Designing a minibinder against a Legionella PFL_4709 family protein

The binder covers a largely helical surface on its target, an integrating conjugative element protein of the PFL_4709 family from Legionella. The helices and a connecting loop present aliphatic and aromatic side chains interspersed with charged ones.

Target sequence: MMILFNSDLALSQIRSLKTIELFTLTTMPCSLGHYPVAVCLMDKKRLLDSTLDAELPPQLLQEIVKKSANDYRAFFNCELKAETYQLVYLPAVVFNGEAVMYGVSEIEKAVALWEVRHD

Starting minibinder, 63 residues: MSAKFIANVEVNGKNYELYEADSDDDMGIFFAKTPDGKVLVEMFPDYDEDQIELYFSKSLSRQ

Folding the sequences together gives this model.
Amino acid sequence: MMILFNSDLALSQIRSLKTIELFTLTTMPCSLGHYPVAVCLMDKKRLLDSTLDAELPPQLLQEIVKKSANDYRAFFNCELKAETYQLVYLPAVVFNGEAVMYGVSEIEKAVALWEVRHD
Amino acid sequence: MSAKFIANVEVNGKNYELYEADSDDDMGIFFAKTPDGKVLVEMFPDYDEDQIELYFSKSLSRQ
């Protein structure tokens, strides 16, 4: 006689939503709703660089870049995250640092779709 | 105080002036003046000053 309850078959993933990350461009519309979404603007470095005037003395450019240092750091952290998640399209929504959803930037819709996938 | 000039780097036959803008515990922020009149900013983790020219040259060749 054999007991056939396979624990792998009985596993249903019940997940709470912990983090929402949106990777997008400043030119793409989005709607965050009431969710706390961490937003990465993947064109931000290009926009920041475009404000720098190469005609300025290097000392002045240094001061301007230093004033924007936090913005540059935030952008490069976003690039590292996008690389870690192996993102290939924008917009992308990442749930709990692991589940990627493409082509959606209305976060209420993205969450609803994410919840359906688990039940 | 003057900006810290690092090097002139040559990438694909073009010369760039490389400067250090800021450095943090783990990250340095640098900028290059391009021959076509633009400024490009890059960050490198765990940099070795002797290798900054190499790191920047790699970044510029991907542009």

All structures and outcomes here are computed, and none has been checked by experiment.

The binder lays a sheet against this surface. Its F31 rests on target P58, L61 and Q62, its V39 on target L52, A54 and L61, and its V41 on target D49, V65 and Y72. Residues belong to the binder unless marked as the target's. Each mutant is built from and compared with the reference, the best design so far, initially the starting sequence.

What does K38→P/V41→L do?

Prediction: The mutant ranks far lower, with no reliable docked structure. In the reference, K38 only grazes target A54, while V41 adds a backbone hydrogen bond with target K45 to its packing. Proline may distort their shared strand, or leucine may fit badly.

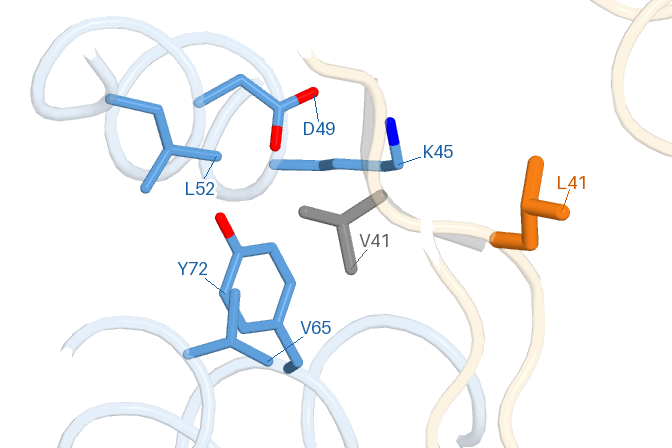
V41→L near target K45, D49, V65 and Y72, with the old side chain gray, the new one orange and target residues blue. Dashes in these pictures mark polar contacts in a single prediction; the text counts only contacts that most of the models share.

How does A3→G/E20→K/K38→R/E42→Q compare?

Prediction: It ranks about level, and the reference stays. Position 3 trades packing against target P58 and Q62 for a backbone hydrogen bond to the latter, while positions 20 and 38 remain peripheral. Q42 gives up the salt bridge to target K45, suggesting that this pairing is dispensable.

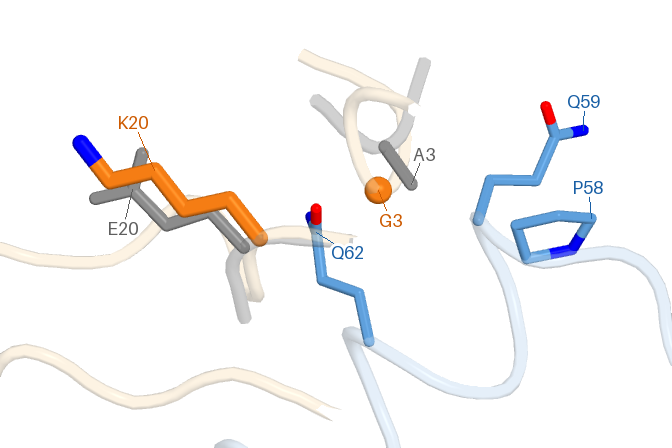
A3→G/E20→K beside target P58, Q59 and Q62.

What follows from V39→M/E42→K?

Prediction: Expected binding is essentially unchanged, and neither substitution is kept. M39 holds target A54 and L61 but loses target L52, and K42 finds no lasting partner. Contacts shift elsewhere, with D22 gaining target A69 and V41 losing target V65, so gains and losses may cancel.

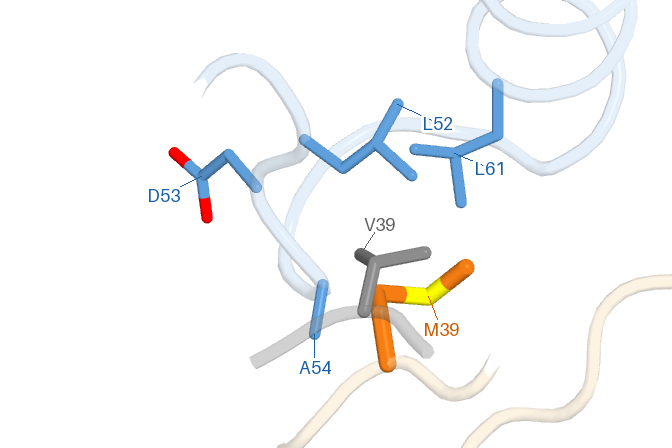
V39→M among target L52, A54 and L61.

How does Y19→N/V41→Y fare?

Prediction: This is a large predicted loss, leaving the binder's placement uncertain. Asparagine removes the ring that lies against target P58, while tyrosine may be too bulky for valine's place among target D49, V65 and Y72. Either could be responsible.

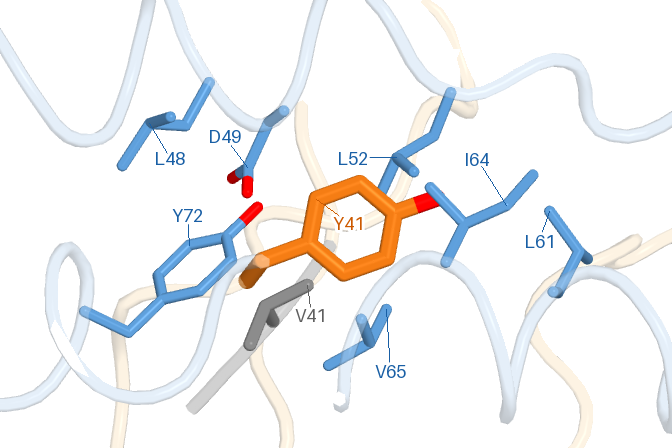
V41→Y overlaid on the reference pose, near target D49, L52, V65 and Y72.

What about F31→Q/E42→Y?

Prediction: The pair is expected to hurt badly, and no convincing complex emerges. The bridge from E42 to target K45 has already proved expendable, so suspicion falls on position 31, where a polar amide replaces the ring covering target P58, L61 and Q62.

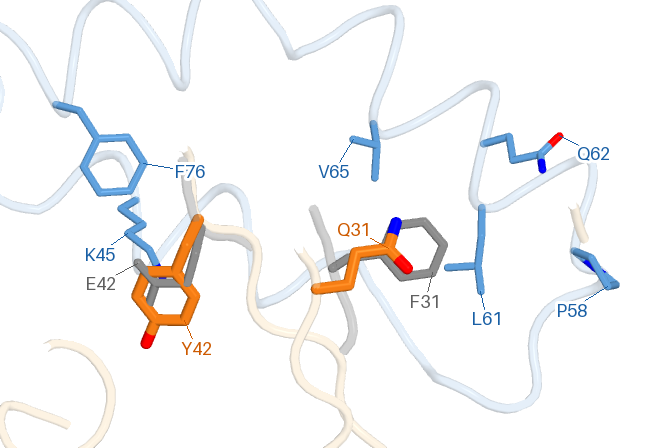
F31→Q/E42→Y with target K45, P58, L61, Q62 and F76.

Where does F31→L/V41→Y rank?

Prediction: It falls far below the reference, without a dependable pose. Leucine stays hydrophobic but offers target P58 and L61 less surface than phenylalanine, and tyrosine again puts a large ring in a valine's space. Their effects cannot be separated.

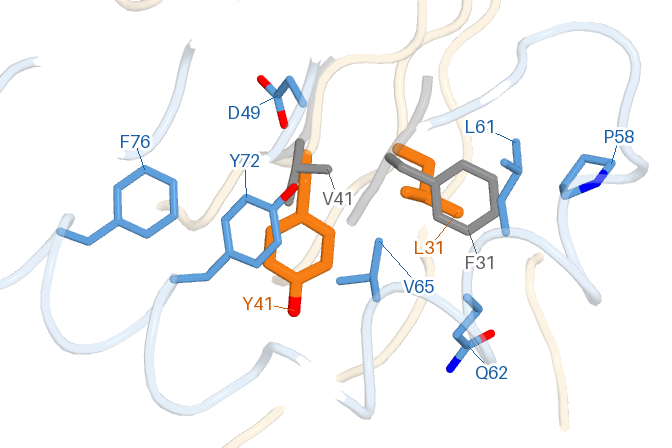
F31→L/V41→Y with target D49, P58, L61, V65 and Y72.

What is the effect of F31→K/V41→D?

Prediction: It is predicted to destabilize the complex severely, and the new contacts cannot be assigned. Both hydrophobic side chains become charged. Burying charge is probably costly, and D41 may also repel target D49.

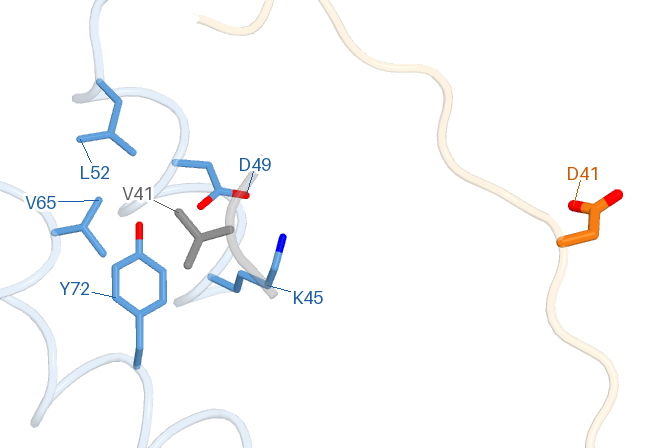
V41→D overlaid on the reference pose, near target K45, D49 and Y72.

How does the design respond to A3→L/E20→D/A21→V?

Prediction: It becomes a poorer predicted binder. L3 keeps target P58 but loses target Q62, which V21 now packs against and D20 no longer brushes. G37 gains a backbone hydrogen bond with target A54, but Y19 and F31 both lose their packing on target P58. The larger side chains may lift these rings away.

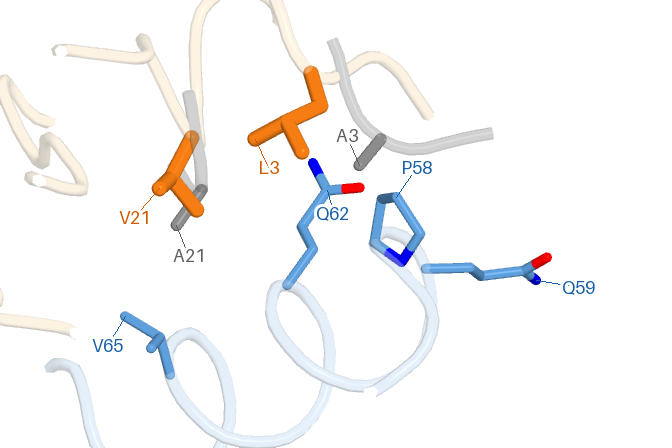
A3→L/A21→V beside target P58, Q62 and V65.

What happens with D24→E/V41→G?

Prediction: A large predicted loss results, with no settled binding mode. D24 only skims target R73, so glycine is the likelier cause: it removes the side chain facing target V65 and Y72 and tends to loosen a strand.

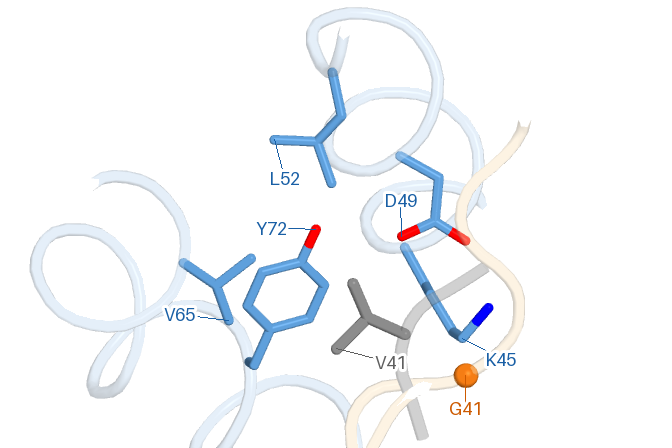
V41→G overlaid on the reference pose, near target D49, V65 and Y72.

How does D24→Y/V39→K/V41→M compare?

Prediction: It ranks much lower and cannot be placed reliably. Alongside the peripheral change at 24, lysine brings charge to the nonpolar patch of target L52, A54 and L61, and flexible methionine replaces compact V41. Losing both strand-favoring valines may also weaken the sheet.

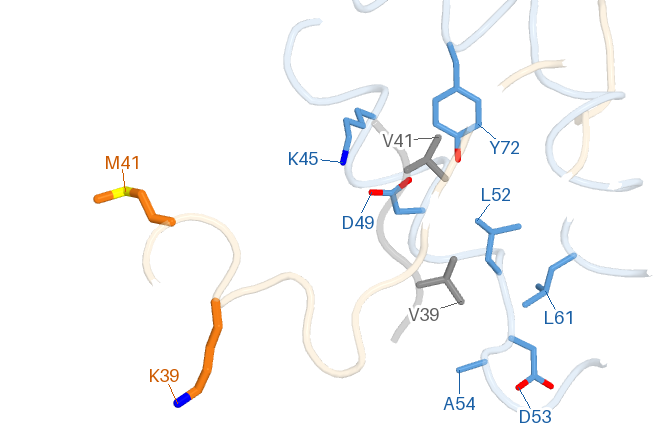
V39→K/V41→M overlaid on the reference pose, near target D49, L52, A54, L61 and Y72.

What does D24→G/K38→R/E42→Y do?

Prediction: It brings a large predicted gain and becomes the reference. Positions 24 and 38 still only graze target R73 and A54, and F31 loses its packing on target P58. Y42 replaces the salt bridge to target K45 with packing, plausibly because a ring suits the lysine's long hydrocarbon stem. That is the clearest new contact, although no mutant isolates its contribution.

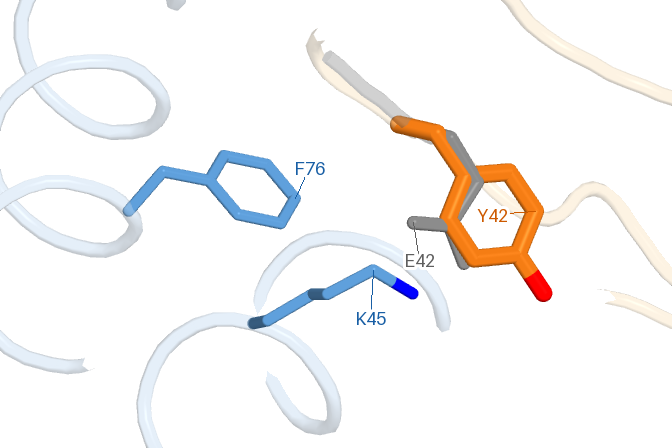
E42→Y beside target K45 and F76.

Where does S23→W/K33→R/V41→R rank?

Prediction: Far lower, with no trustworthy pose. In the reference, S23 is marginal, K33 hydrogen-bonds to the backbone of target A54, and the V41 backbone bonds to target K45 and D49. A long, charged arginine probably fits poorly at 41, though the other substitutions may contribute.

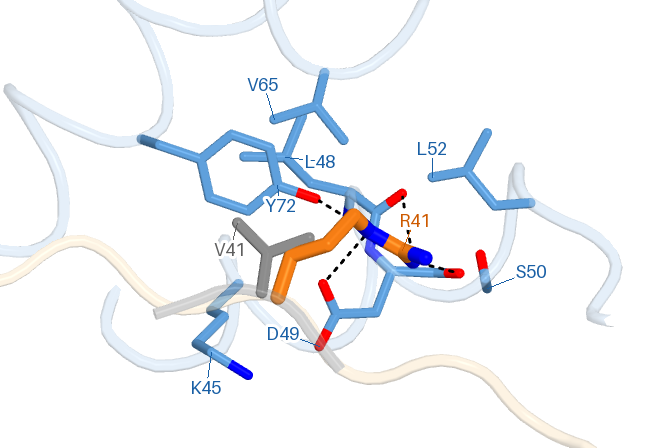
V41→R among target K45, D49, V65 and Y72.

What follows from S2→T/A3→I/L40→Y?

Prediction: These substitutions are expected to hurt. I3 retains target P58 and Q62, while T2 and Y40 make only glancing contact, and F31 even gains target V65. The contacts do not explain the decline, though this is another lower-ranking mutant with more bulk at position 3.

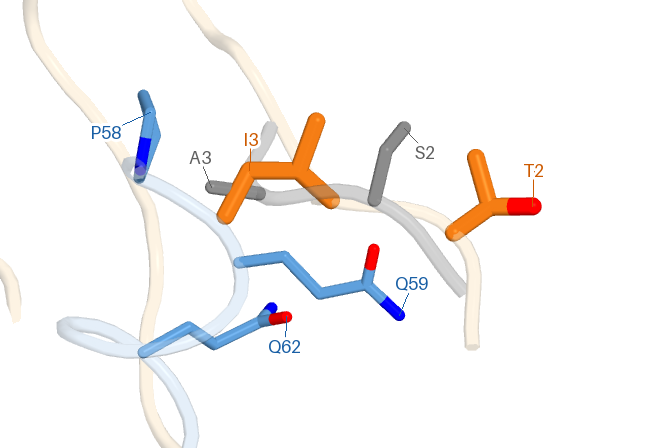
S2→T/A3→I beside target P58, Q59 and Q62.

How does M43→E/S59→R fare?

Prediction: The pair is predicted to stabilize the complex and is carried into the reference. E43 keeps methionine's packing on target F76 but not on target R73. On the binder's helix, R59 forms a salt bridge to target E79, where serine had no steady contact. Both new charges appear to complement the nearby surface, and either may contribute.

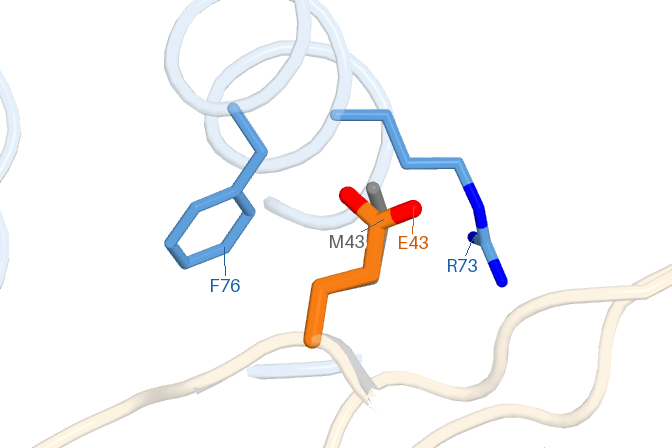
M43→E beside target R73 and F76.

What is the effect of K33→M/L40→K/Y42→F/E43→K?

Prediction: The mutant is a far poorer predicted binder, with no well-defined placement. It removes the amine that bonds to the backbone of target A54 and L56, adds charge near target D49, and strips the hydroxyl from the ring on target K45. K43 may be repelled by target R73, but the cause remains unresolved.

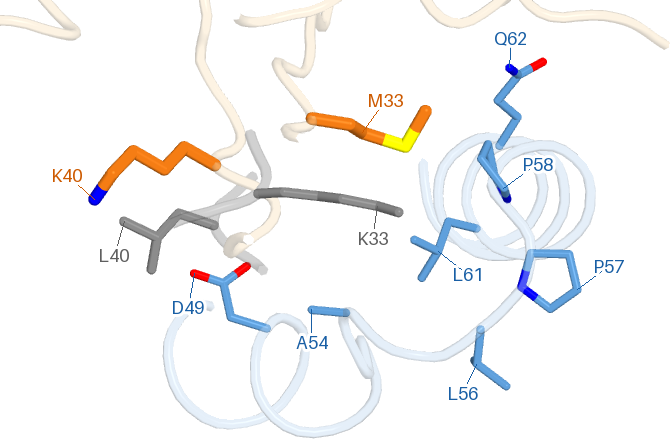
K33→M/L40→K with target D49, A54, L56 and L61.

What happens with M1→S/S2→K/E20→L/K33→V?

Prediction: It ranks higher, and all four substitutions join the reference. Hydrogen bonds disappear from position 1 to target Q59, from 20 to target Q62, and from 33 to target A54 and L56, and the new residues all touch only lightly. Elsewhere, target R73 gains a salt bridge with E43 and a backbone hydrogen bond with D22. The benefit may therefore be indirect, through a shift in how the binder sits.

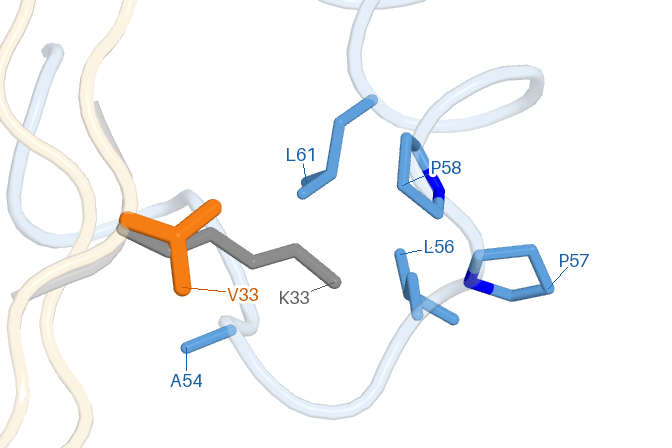
K33→V near target A54, L56 and L61.

What about S23→E/M27→D?

Prediction: This is a predicted loss. E23 remains marginal, and position 27 swaps a backbone hydrogen bond with target R73 for a salt bridge. That arginine loses its bridge to E43 and its backbone hydrogen bond with D22, suggesting that the new acid competes with existing partners.

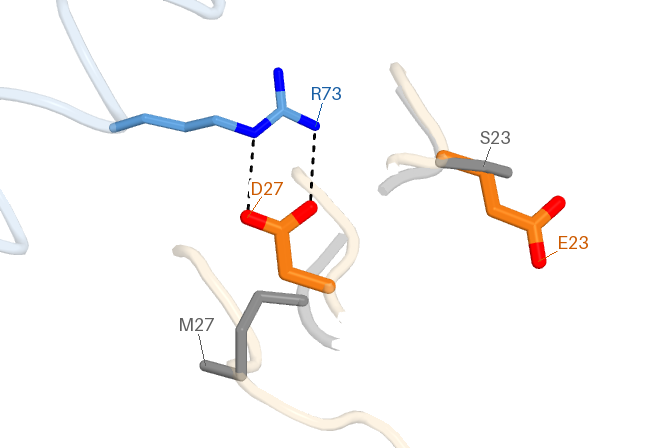
S23→E/M27→D around target R73.

How does R38→V/V41→R/R62→I compare?

Prediction: It is expected to hurt greatly, and no credible docking results. In the reference, R38 only brushes target A54 and R62 has no stable target contact. Replacing the closely packed V41 with arginine is the likeliest explanation.

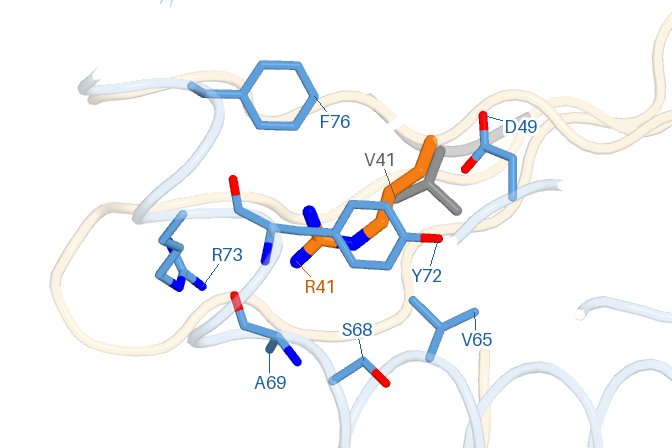
V41→R overlaid on the reference pose, near target D49, V65, Y72 and R73.

What does S1→W/K4→R/Y19→Q/R38→T do?

Prediction: It ranks far lower, and its pose is unresolved. Positions 1, 4 and 38 have little or no target contact in the reference, whereas Y19 leans on target P58. Losing that ring is a plausible cause, although Y19 is never changed alone.

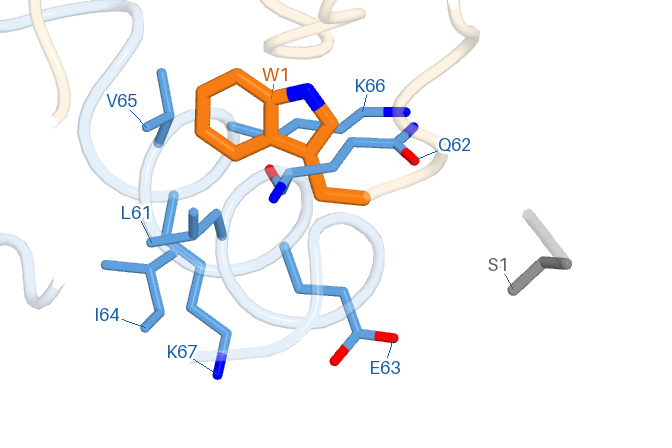
S1→W overlaid on the reference pose, near target Q62, E63 and K66.

The best design overall carries M1→S/S2→K/E20→L/D24→G/K33→V/K38→R/E42→Y/M43→E/S59→R. It ranks far above the start and has a confidently modelled interface.

Final sequence: SKAKFIANVEVNGKNYELYLADSGDDMGIFFAVTPDGRVLVYEFPDYDEDQIELYFSKRLSRQ

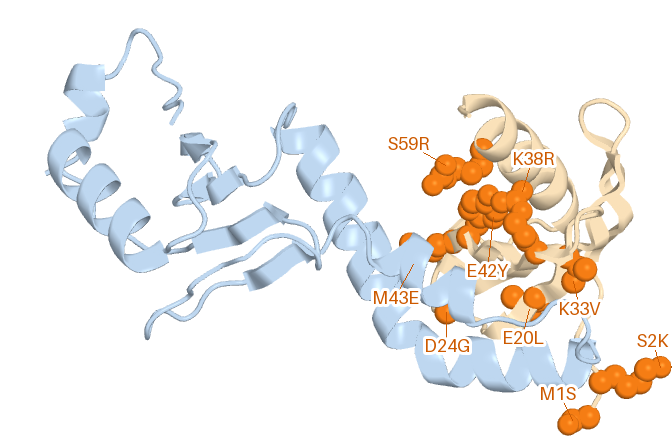
The final complex, with the target pale blue, the binder pale orange and side chains that differ from the start as orange spheres.

Against this target, the predictions favor a sheet with a closely fitted hydrophobic center. They keep aromatic F31 over target P58, L61, Q62 and V65, Y19 on target P58, and nonpolar V39 against target L52, A54 and L61, where methionine also appears tolerated. Compact V41 packs on target D49, V65 and Y72 while its backbone bonds to target K45 and D49. Every mutant replacing V41, F31 or Y19 ranks far lower, although each carries other substitutions too.

Around that center, the predictions favor small residues at 3 and 21, a tyrosine at 42 against target K45, acids at 22 and 43 for target R73, and an arginine at 59 for target E79. They argue against charge in the hydrophobic center, resizing position 41, extra bulk near target P58 and Q62, and crowding more acids around target R73 once it has partners.